# Mutating a minibinder against an AIG2-like protein

A proline set within a helix offers a binder something distinctive: a rigid, nonpolar ring to pack against. Such a proline lies in the site on our target, an AIG2-like family protein from Pirellulaceae.

Target sequence: MSTFDHFAYGSNLSTSRLRARCPSARPLGVGYVVGRQLRFHKQGVDGTGKADAFYTGEHTDILWGVIYRSALEEKPILDACESLGDGYQHATVEVRLADRVVSTFLYQAMPHRIDAALQPADWYHQHVIDGAREHALPSDYQQMIHRWGKAIYTS

Starting binder: DEEFEEKRKEFWAKVKEGAKELLEMPGKPEEEIAAAQKRLRELLFSEEFKKYNPEILEEGVDV

Co-folded model of the target and the binder:
């Protein structure tokens, strides 16, 4: 019937997790947004870091994710789960798929909820890891997610 | 347990009612829309809802 699309890039990459809120959700495709970076700096209600689509404006910055389509009647539930207007706000983005660009929205952190010192809880971080694997996001991107916040040496 | 499932359905019905209300509110004053959004959020994050629907909001689900 009536539907809405959104770009998932955090724990909602996990289809089974998203379907707990949006039972009709189905992935339309893997894509990316230019000029944004994944950060885990949004303060959750539990005080831990949650994902954000942090706007940088840099052409080399890439945010990978999935466009999901869901029944329109499920959107207010998803908005409420994302604390629309307090935790997150909608932002219109251009998602780049293989041969085309699709305009949709994502949830970005409200500025007053950003805290660079935050770290994600292990359970939340694992959902993002699992969702990225589920949709076969690029392997170097999956490694970046896995290594988030860890002090490591890279060559 | 039948009693648990009846409570689970009852709470989920309240969530769906709140969502339906919000879908019908375009054009209403922003204060009224914000209040309805807040009520739905408070229901979803309530201890009672979490008791009967733990999988929906695992520890204050965000994005």
């Amino acid at each position: 019937m009536s539907t809405f699309d959104h770009f998932a890039y955090g724990s909602n990459l996990s289809t089974s997790r998203l379907r707990a809120r949006c039972p009709s959700a189905r992935p339309l495709g893997v894509g990316y947004v230019v000029g944004r970076q994944l950060r885990f700096h949004k303060q959750g209600v539990d005080g831990t870091g949650k994902a954000d689509a942090f706007y940088t404006g840099e052409h080399t910055d890439i945010l990978w994710g999935v466009i999901y389509r869901s029944a329109l009647e499920e959107k207010p539930i998803l908005d409420a789960c994302e604390s629309l207007g307090d935790g997150y706000q909608h932002a219109t983005v251009e998602v780049r798929l293989a041969d085309r660009v699709v305009s949709t929205f994502l949830y970005q952190a409200m500025p007053h909820r950003i805290d660079a010192a935050l770290q994600p809880a292990d359970w939340y971080h694992q959902h993002v890891i699992d969702g990225a694997r589920e949709h076969a996001l690029p392997s170097d991107y999956q490694q970046m997610i896995h290594r988030w916040g860890k002090a490591i040496y890279t060559s | 347990d039948e009693e648990f499932e009846e409570k689970r359905k009852e709470f989920w019905a309240k969530v769906k009612e709140g969502a339906k209300e919000l879908l019908e509110m375009p054009g209403k004053p922003e204060e009224e829309i914000a209040a309805a959004q807040k009520r739905l959020r408070e229901l979803l994050f309530s201890e009672e809802f979490k008791k009967y629907n733990p999988e929906i909001l695992e520890e204050g689900v965000d994005v």

The binder's 63 residues include two helices and a C-terminal tail. Each step mutates the current lead, the best design so far, and is compared with it. All structures and outcomes here are computer predictions, untested by experiment.

## Step 1: Phe45 to Tyr

Phe45, in the binder's second helix, grazes target Val45, Ala80, Cys81 and Ser83. Tyrosine makes the predicted interaction neither stronger nor weaker, so the starting design remains the lead. The added hydroxyl hydrogen-bonds to target Ser83 and the Cys81 backbone, perhaps only repaying the cost of shedding water.

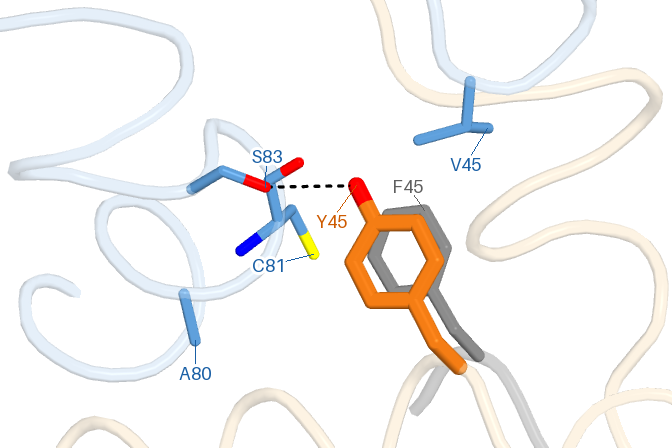
Phe45 to Tyr near target Val45, Ala80, Cys81 and Ser83, with the old side chain gray, the new one orange and the target's residues blue. Here and below, any dashes link polar atoms that lie close in one sampled model; the text goes by what most predictions agree on, which may be fewer bonds.

## Step 2: Leu23 to Lys, Glu59 to Arg

Leu23, in the first helix, packs against target Leu72, Glu73 and Pro76, while Glu59, in the tail, hydrogen-bonds to and leans on target Trp123. In silico, the pair should lower affinity, and it is dropped. Lys23 reaches only Glu73, and Arg59 loses the hydrogen bond. Either loss could be responsible.

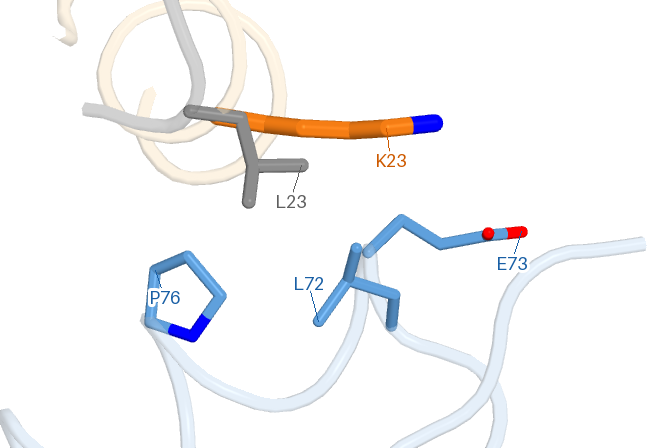
Leu23 to Lys beside target Leu72, Glu73 and Pro76.

## Step 3: Trp12 to Ile, Glu59 to Lys

Trp12, in the first helix, brushes target Ala20 and Ile77, and Glu59 meets target Trp123. Against the current lead, this variant likely ties on binding and is not kept. Ile12 makes no lasting contact, and Lys59 rests on Trp123 without hydrogen-bonding. That bond seems dispensable, which casts suspicion on Lys23 in step 2.

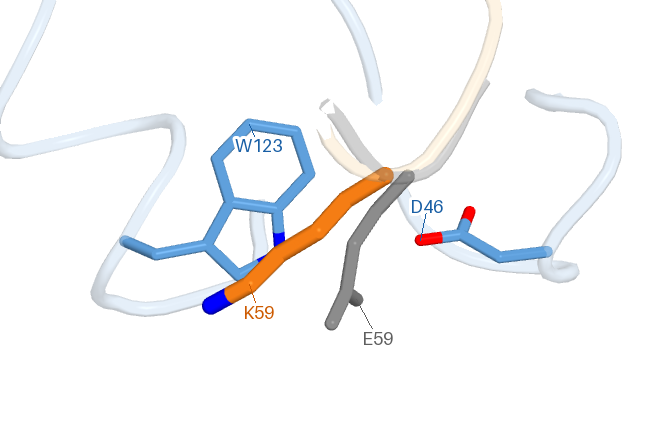
Glu59 to Lys near target Asp46 and Trp123.

## Step 4: Ala19 to Leu

Ala19, in the first helix, sits against target Pro76 and Ile77. Leucine yields a much looser predicted binder and is discarded. No reliable complex emerges, probably because the helices meet too closely here to admit a large side chain.

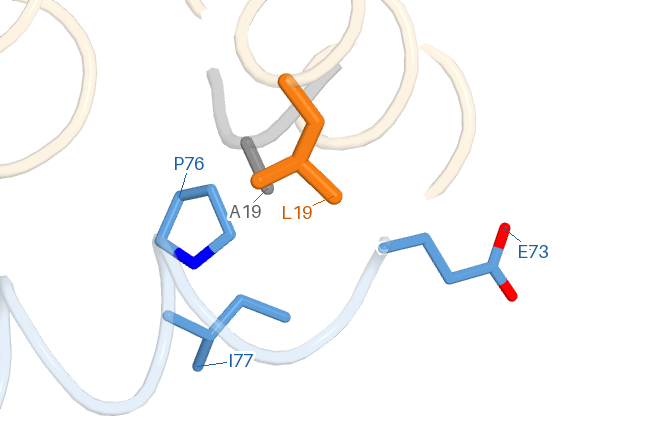
Ala19 to Leu beside target Glu73, Pro76 and Ile77.

## Step 5: Leu23 to Phe, Leu40 to Ile

Leu23 covers target Leu72, Glu73 and Pro76, while Leu40, in the second helix, touches Pro76 and Ala80. With both mutations present, the binder's hold is expected to loosen greatly, so the lead stands. The binder finds no dependable placement. Both changes reshape the surface around the proline, and either might spoil the fit.

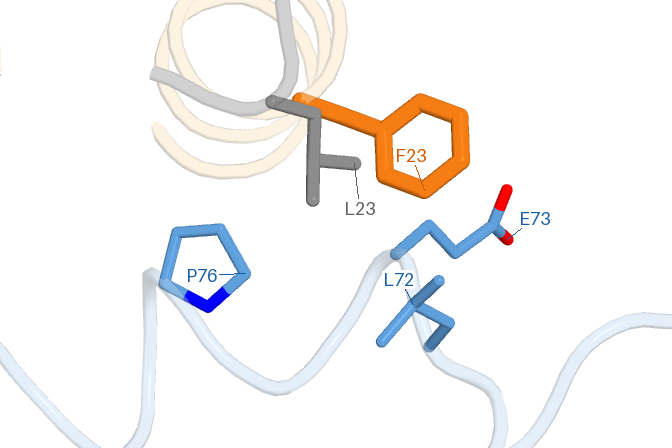
Leu23 to Phe beside target Leu72, Glu73 and Pro76.

## Step 6: Arg41 to Lys, Leu44 to Asp

In the second helix, Arg41 touches target Ser83 and Leu44 touches target Ala80. When these mutations are introduced, predicted binding declines sharply, and neither is kept. The binding mode becomes uncertain. Forcing a carboxylate onto a nonpolar surface is a plausible cause, although Lys41 may contribute.

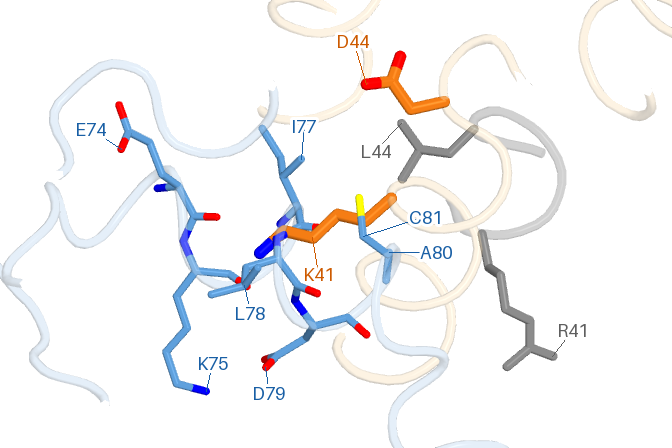
Arg41 to Lys and Leu44 to Asp, laid onto the earlier design's pose, near target Ile77, Leu78, Ala80 and Cys81.

## Step 7: Ile56 to Val, Asp62 to Phe

In the tail, Ile56 hydrogen-bonds through its backbone to target Arg21. Asp62 forms a salt bridge with target Lys42 and touches Ser11, Lys50 and Tyr88, but lies near the like-charged Glu82. The pair makes the predicted interaction stronger and becomes the current lead.

Val56 keeps the backbone bond. Phe62 gives up the salt bridge and packs against target Lys50, Trp123 and Tyr124, while binder Leu44 gains contact with target Ile77 and Cys81. Aromatic packing and relief of charge repulsion may explain the gain, though Val56 could share the credit.

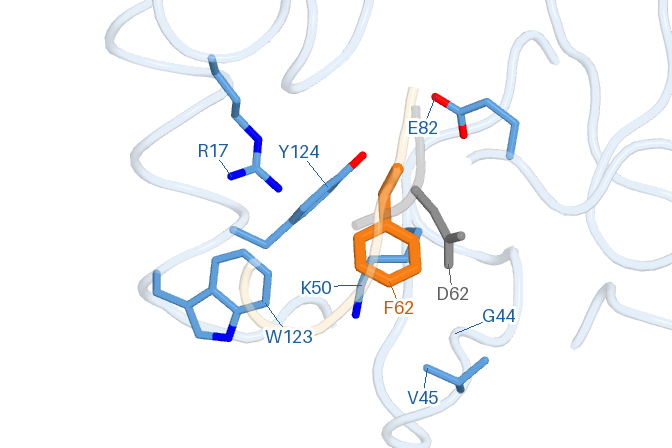
Asp62 to Phe among target Lys50, Glu82, Trp123 and Tyr124.

## Step 8: Ala19 to Ser, Leu23 to Ile

Ala19 lies on target Pro76 and Ile77, and Leu23 on Leu72, Glu73 and Pro76. In silico, the pair should not alter affinity, and the lead is unchanged. Both positions keep their partners, and Ser19 adds a hydrogen bond to the Glu73 backbone, while some packing elsewhere lapses. Serine is apparently small enough to fit.

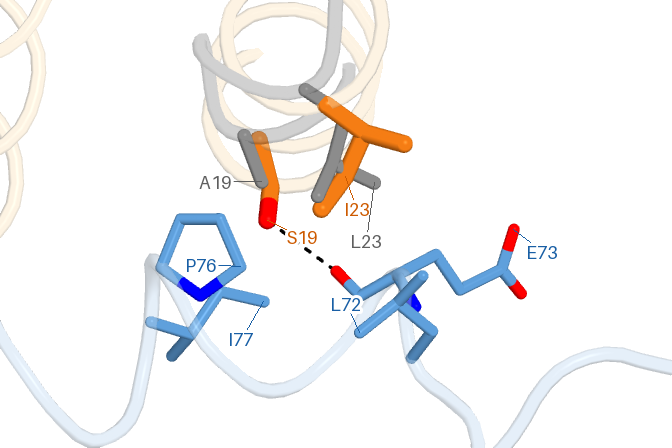
Ala19 to Ser and Leu23 to Ile against target Leu72, Glu73, Pro76 and Ile77.

## Step 9: Ala19 to Glu, Gly60 to Ser

Ala19 faces target Pro76 and Ile77, and Gly60, in the tail, skims target Val45 and Trp123. This variant likely loses heavily on binding and is set aside. No trustworthy pose is found. Glutamate would bring bulk and charge into a tight nonpolar spot, but Ser60 may also constrain the tail.

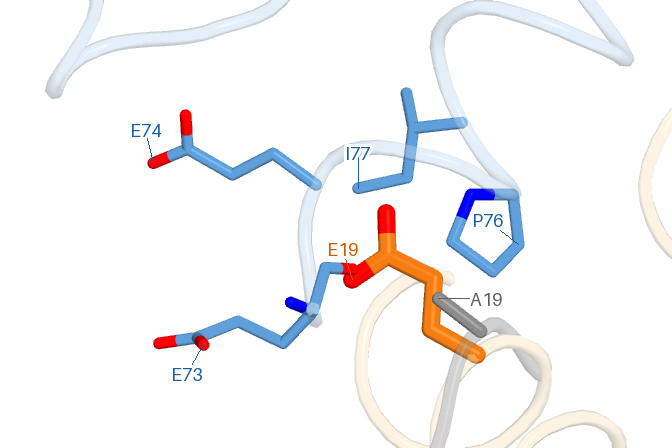
Ala19 to Glu, laid onto the earlier design's pose, near target Glu73, Glu74, Pro76 and Ile77.

## Step 10: Leu23 to Val, Leu57 to Val

Leu23 contacts target Leu72, Glu73 and Pro76, and Leu57, in the tail, contacts target Cys81. The two valines yield a tighter predicted binder, which becomes the current lead. Val23 retains its partners, Val57 only grazes Cys81, and binder Trp12 now reaches target Pro23. Smaller side chains may let the binder settle differently, but the contacts do not clearly explain the gain.

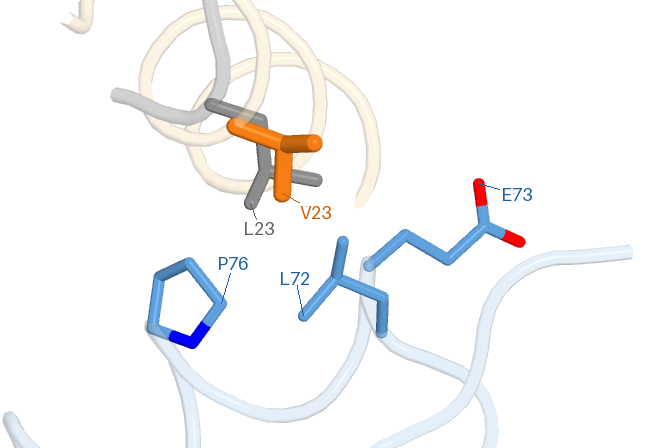
Leu23 to Val against target Leu72, Glu73 and Pro76.

## Step 11: Val61 to Gly

Val61, in the tail, rests on target Arg17. With glycine present, the binder's hold is expected to tighten, and this design takes over as lead.

The Gly61 backbone hydrogen-bonds to target Lys50, and the tail rearranges. Binder Glu55 gains a backbone bond to target Arg21, Glu58 meets target Trp123, and Glu59 meets target Val45. Binder Val63 trades its backbone bonds with target Ser11 and Asn12 for bonds with Tyr9 and Gly10. Glycine permits backbone angles that valine disfavors, which probably allows this fit.

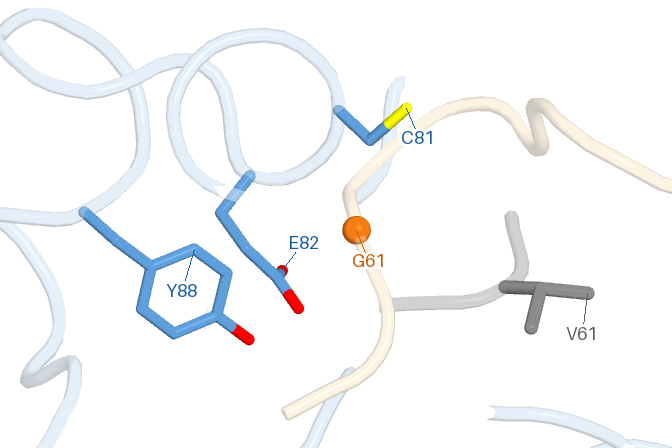
Val61 to Gly, with the old binder laid onto the new pose, near target Cys81, Glu82 and Tyr88.

## Step 12: Val63 to Tyr

Val63, the binder's last residue, nestles among target Tyr9, Ala51, Tyr88 and Tyr107, its backbone bonded to Tyr9, Gly10 and Glu82. When tyrosine is introduced, predicted binding declines, so valine stays. The pose shifts, and Tyr63 instead meets target Lys42, Val45, Ser83 and Arg113. The ring seems too large for the pocket.

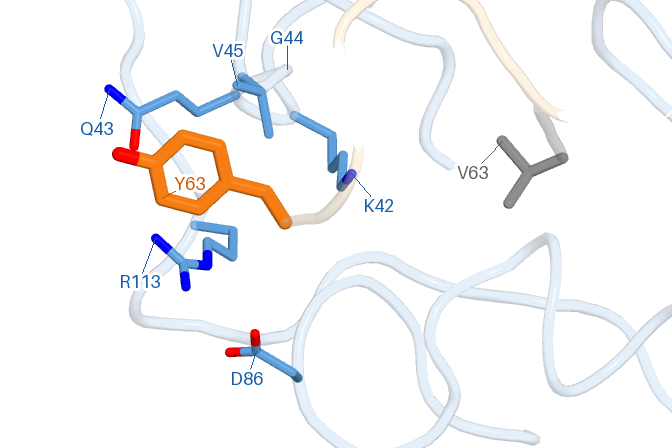
Val63 to Tyr, with the old binder laid onto the new pose, near target Lys42, Val45 and Arg113.

## Step 13: Val15 to Ile, Ala19 to Val

In the first helix, Val15 touches target Ile77, and Ala19 touches Pro76 and Ile77. The pair makes the predicted interaction far weaker and is dropped. Both new residues keep those contacts, but binder Val23 loses target Leu72, Glu73 and Pro76. The added bulk may wedge the helix away, consistent with the other large residues at position 19.

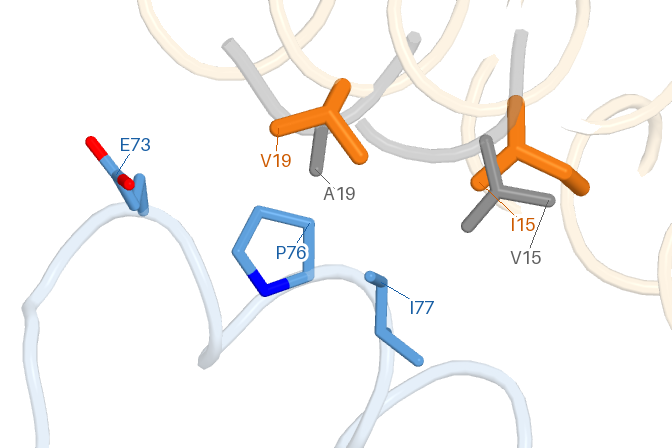
Val15 to Ile and Ala19 to Val beside target Glu73, Pro76 and Ile77.

## Step 14: Val63 to His

Val63 occupies the pocket lined by target Tyr9, Ala51, Tyr88 and Tyr107. In silico, histidine should lower affinity, and it is not adopted. His63 touches only target Glu82 and Tyr88, without valine's backbone bonds. Like tyrosine, it appears too bulky to seat the chain end.

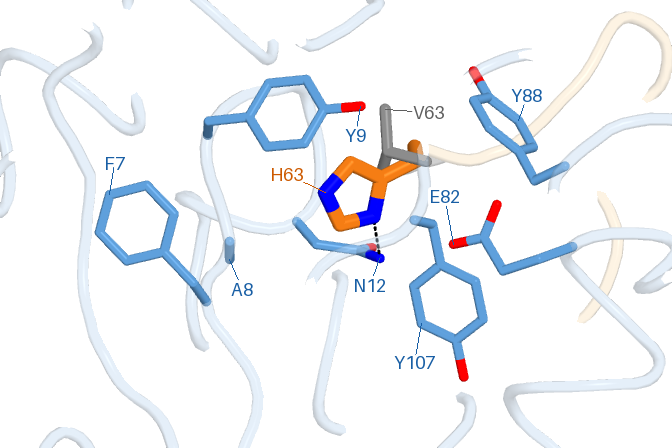
Val63 to His among target Tyr9, Glu82, Tyr88 and Tyr107.

## Step 15: Leu40 to Ile

Leu40 packs against target Pro76. Against the current lead, isoleucine likely loses on binding by a wide margin, so leucine stays. Ile40 makes only glancing contact with Pro76 and Ala80, and several tail contacts vanish. Branching nearer the backbone may shorten its reach, and this mutation could also account for step 5.

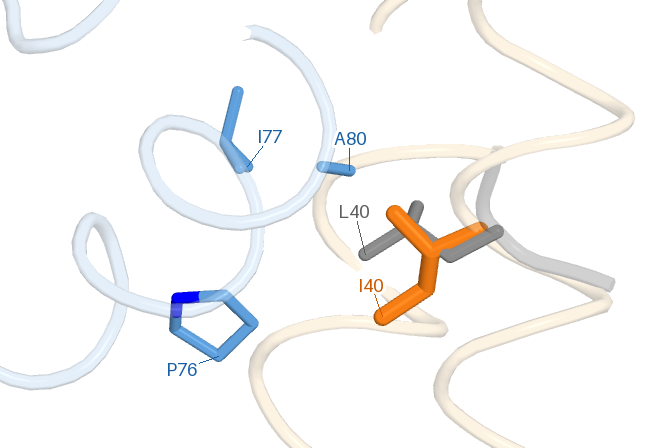
Leu40 to Ile beside target Pro76, Ile77 and Ala80.

## Step 16: Val56 to Ser, Phe62 to Asp

Val56 bonds through its backbone to target Arg21. Phe62 now lies against target Arg17, Arg21 and Glu82, with backbone bonds to Ser11, Glu82 and Tyr124. The pair yields a far looser predicted binder and is discarded. Ser56 loses its bond, while Asp62 forms salt bridges with both arginines. These evidently fail to offset the losses, perhaps because exposed charges are already well satisfied by water.

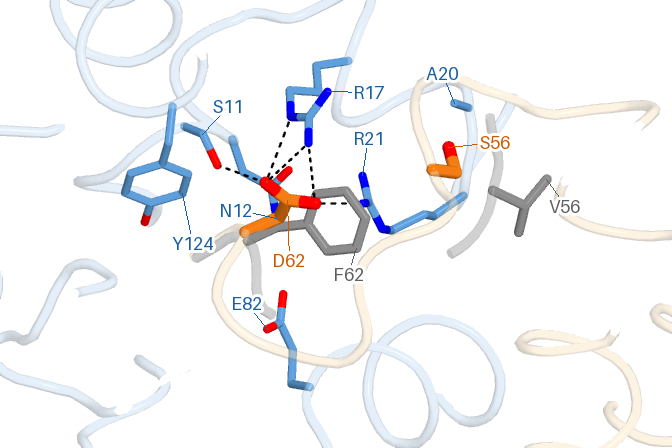
Val56 to Ser and Phe62 to Asp near target Ser11, Arg17, Arg21 and Glu82.

## Step 17: Val56 to Ile, Phe62 to Asp

These mutations restore the starting residues where Val56 meets target Arg21 and Phe62 meets Arg17, Arg21 and Glu82. With both present, the binder's hold is expected to loosen greatly, and the lead stands. Ile56 keeps the backbone bond, and Asp62 again pairs with the arginines, but sits near Glu82. Aspartate is common to this step and the previous one, making it the likelier cause.

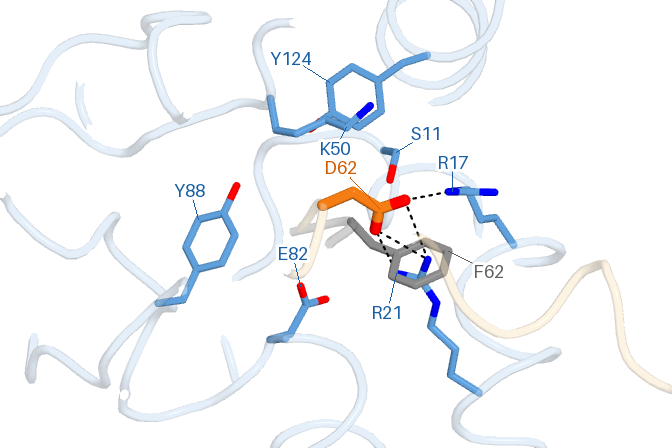
Phe62 to Asp among target Arg17, Arg21, Lys50, Glu82 and Tyr124.

## Step 18: Glu55 to Ile, Val56 to Pro

Glu55 and Val56 both hydrogen-bond through their backbones to target Arg21. When the pair is introduced, predicted binding declines steeply, and it is not kept. Ile55 merely leans on Arg21, and Pro56 hardly reaches it. Proline's rigidity may misalign this stretch, though Ile55 could contribute.

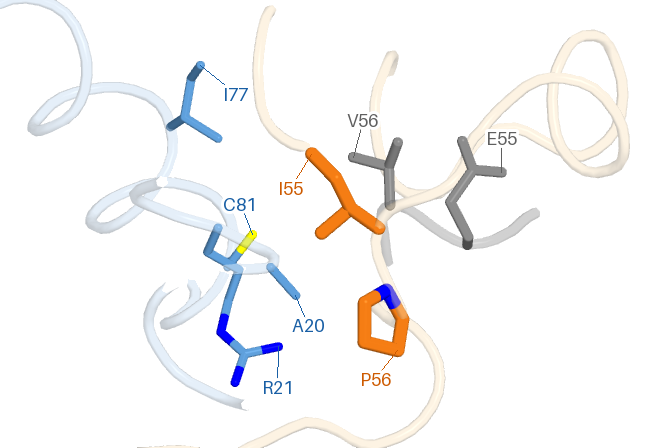
Glu55 to Ile and Val56 to Pro, with the old binder laid onto the new pose, near target Ala20 and Arg21.

## The final design

The best design is the lead from step 11, combining Leu23 to Val, Ile56 to Val, Leu57 to Val, Val61 to Gly and Asp62 to Phe. It is predicted to bind far better than the starting design, with a confidently modelled interface.

Final binder: DEEFEEKRKEFWAKVKEGAKELVEMPGKPEEEIAAAQKRLRELLFSEEFKKYNPEVVEEGGFV

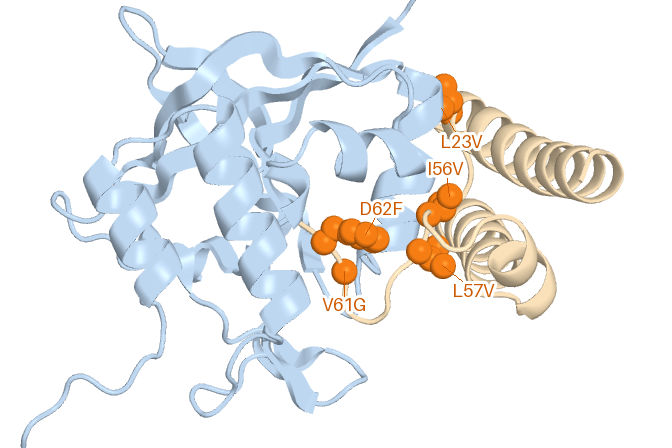
The final complex, with the target pale blue, the binder pale orange and side chains that differ from the start as orange spheres.

## What this target wants

Around target Pro76 and Ile77, the predictions favor a close nonpolar fit: valine at binder position 15, alanine or serine at 19, a compact aliphatic residue at 23, and leucine at 40 and 44. They disfavor bulk at 19 and isoleucine at 40 and, less certainly, charge at 23 or 44.

In the tail, they favor backbone hydrogen bonds from binder positions 55 and 56 to target Arg21, glycine at 61, phenylalanine at 62, and valine at 63 in the tyrosine-lined pocket. Avoid rings at 63 and, probably, serine or proline at 56 and aspartate at 62, despite its salt bridges.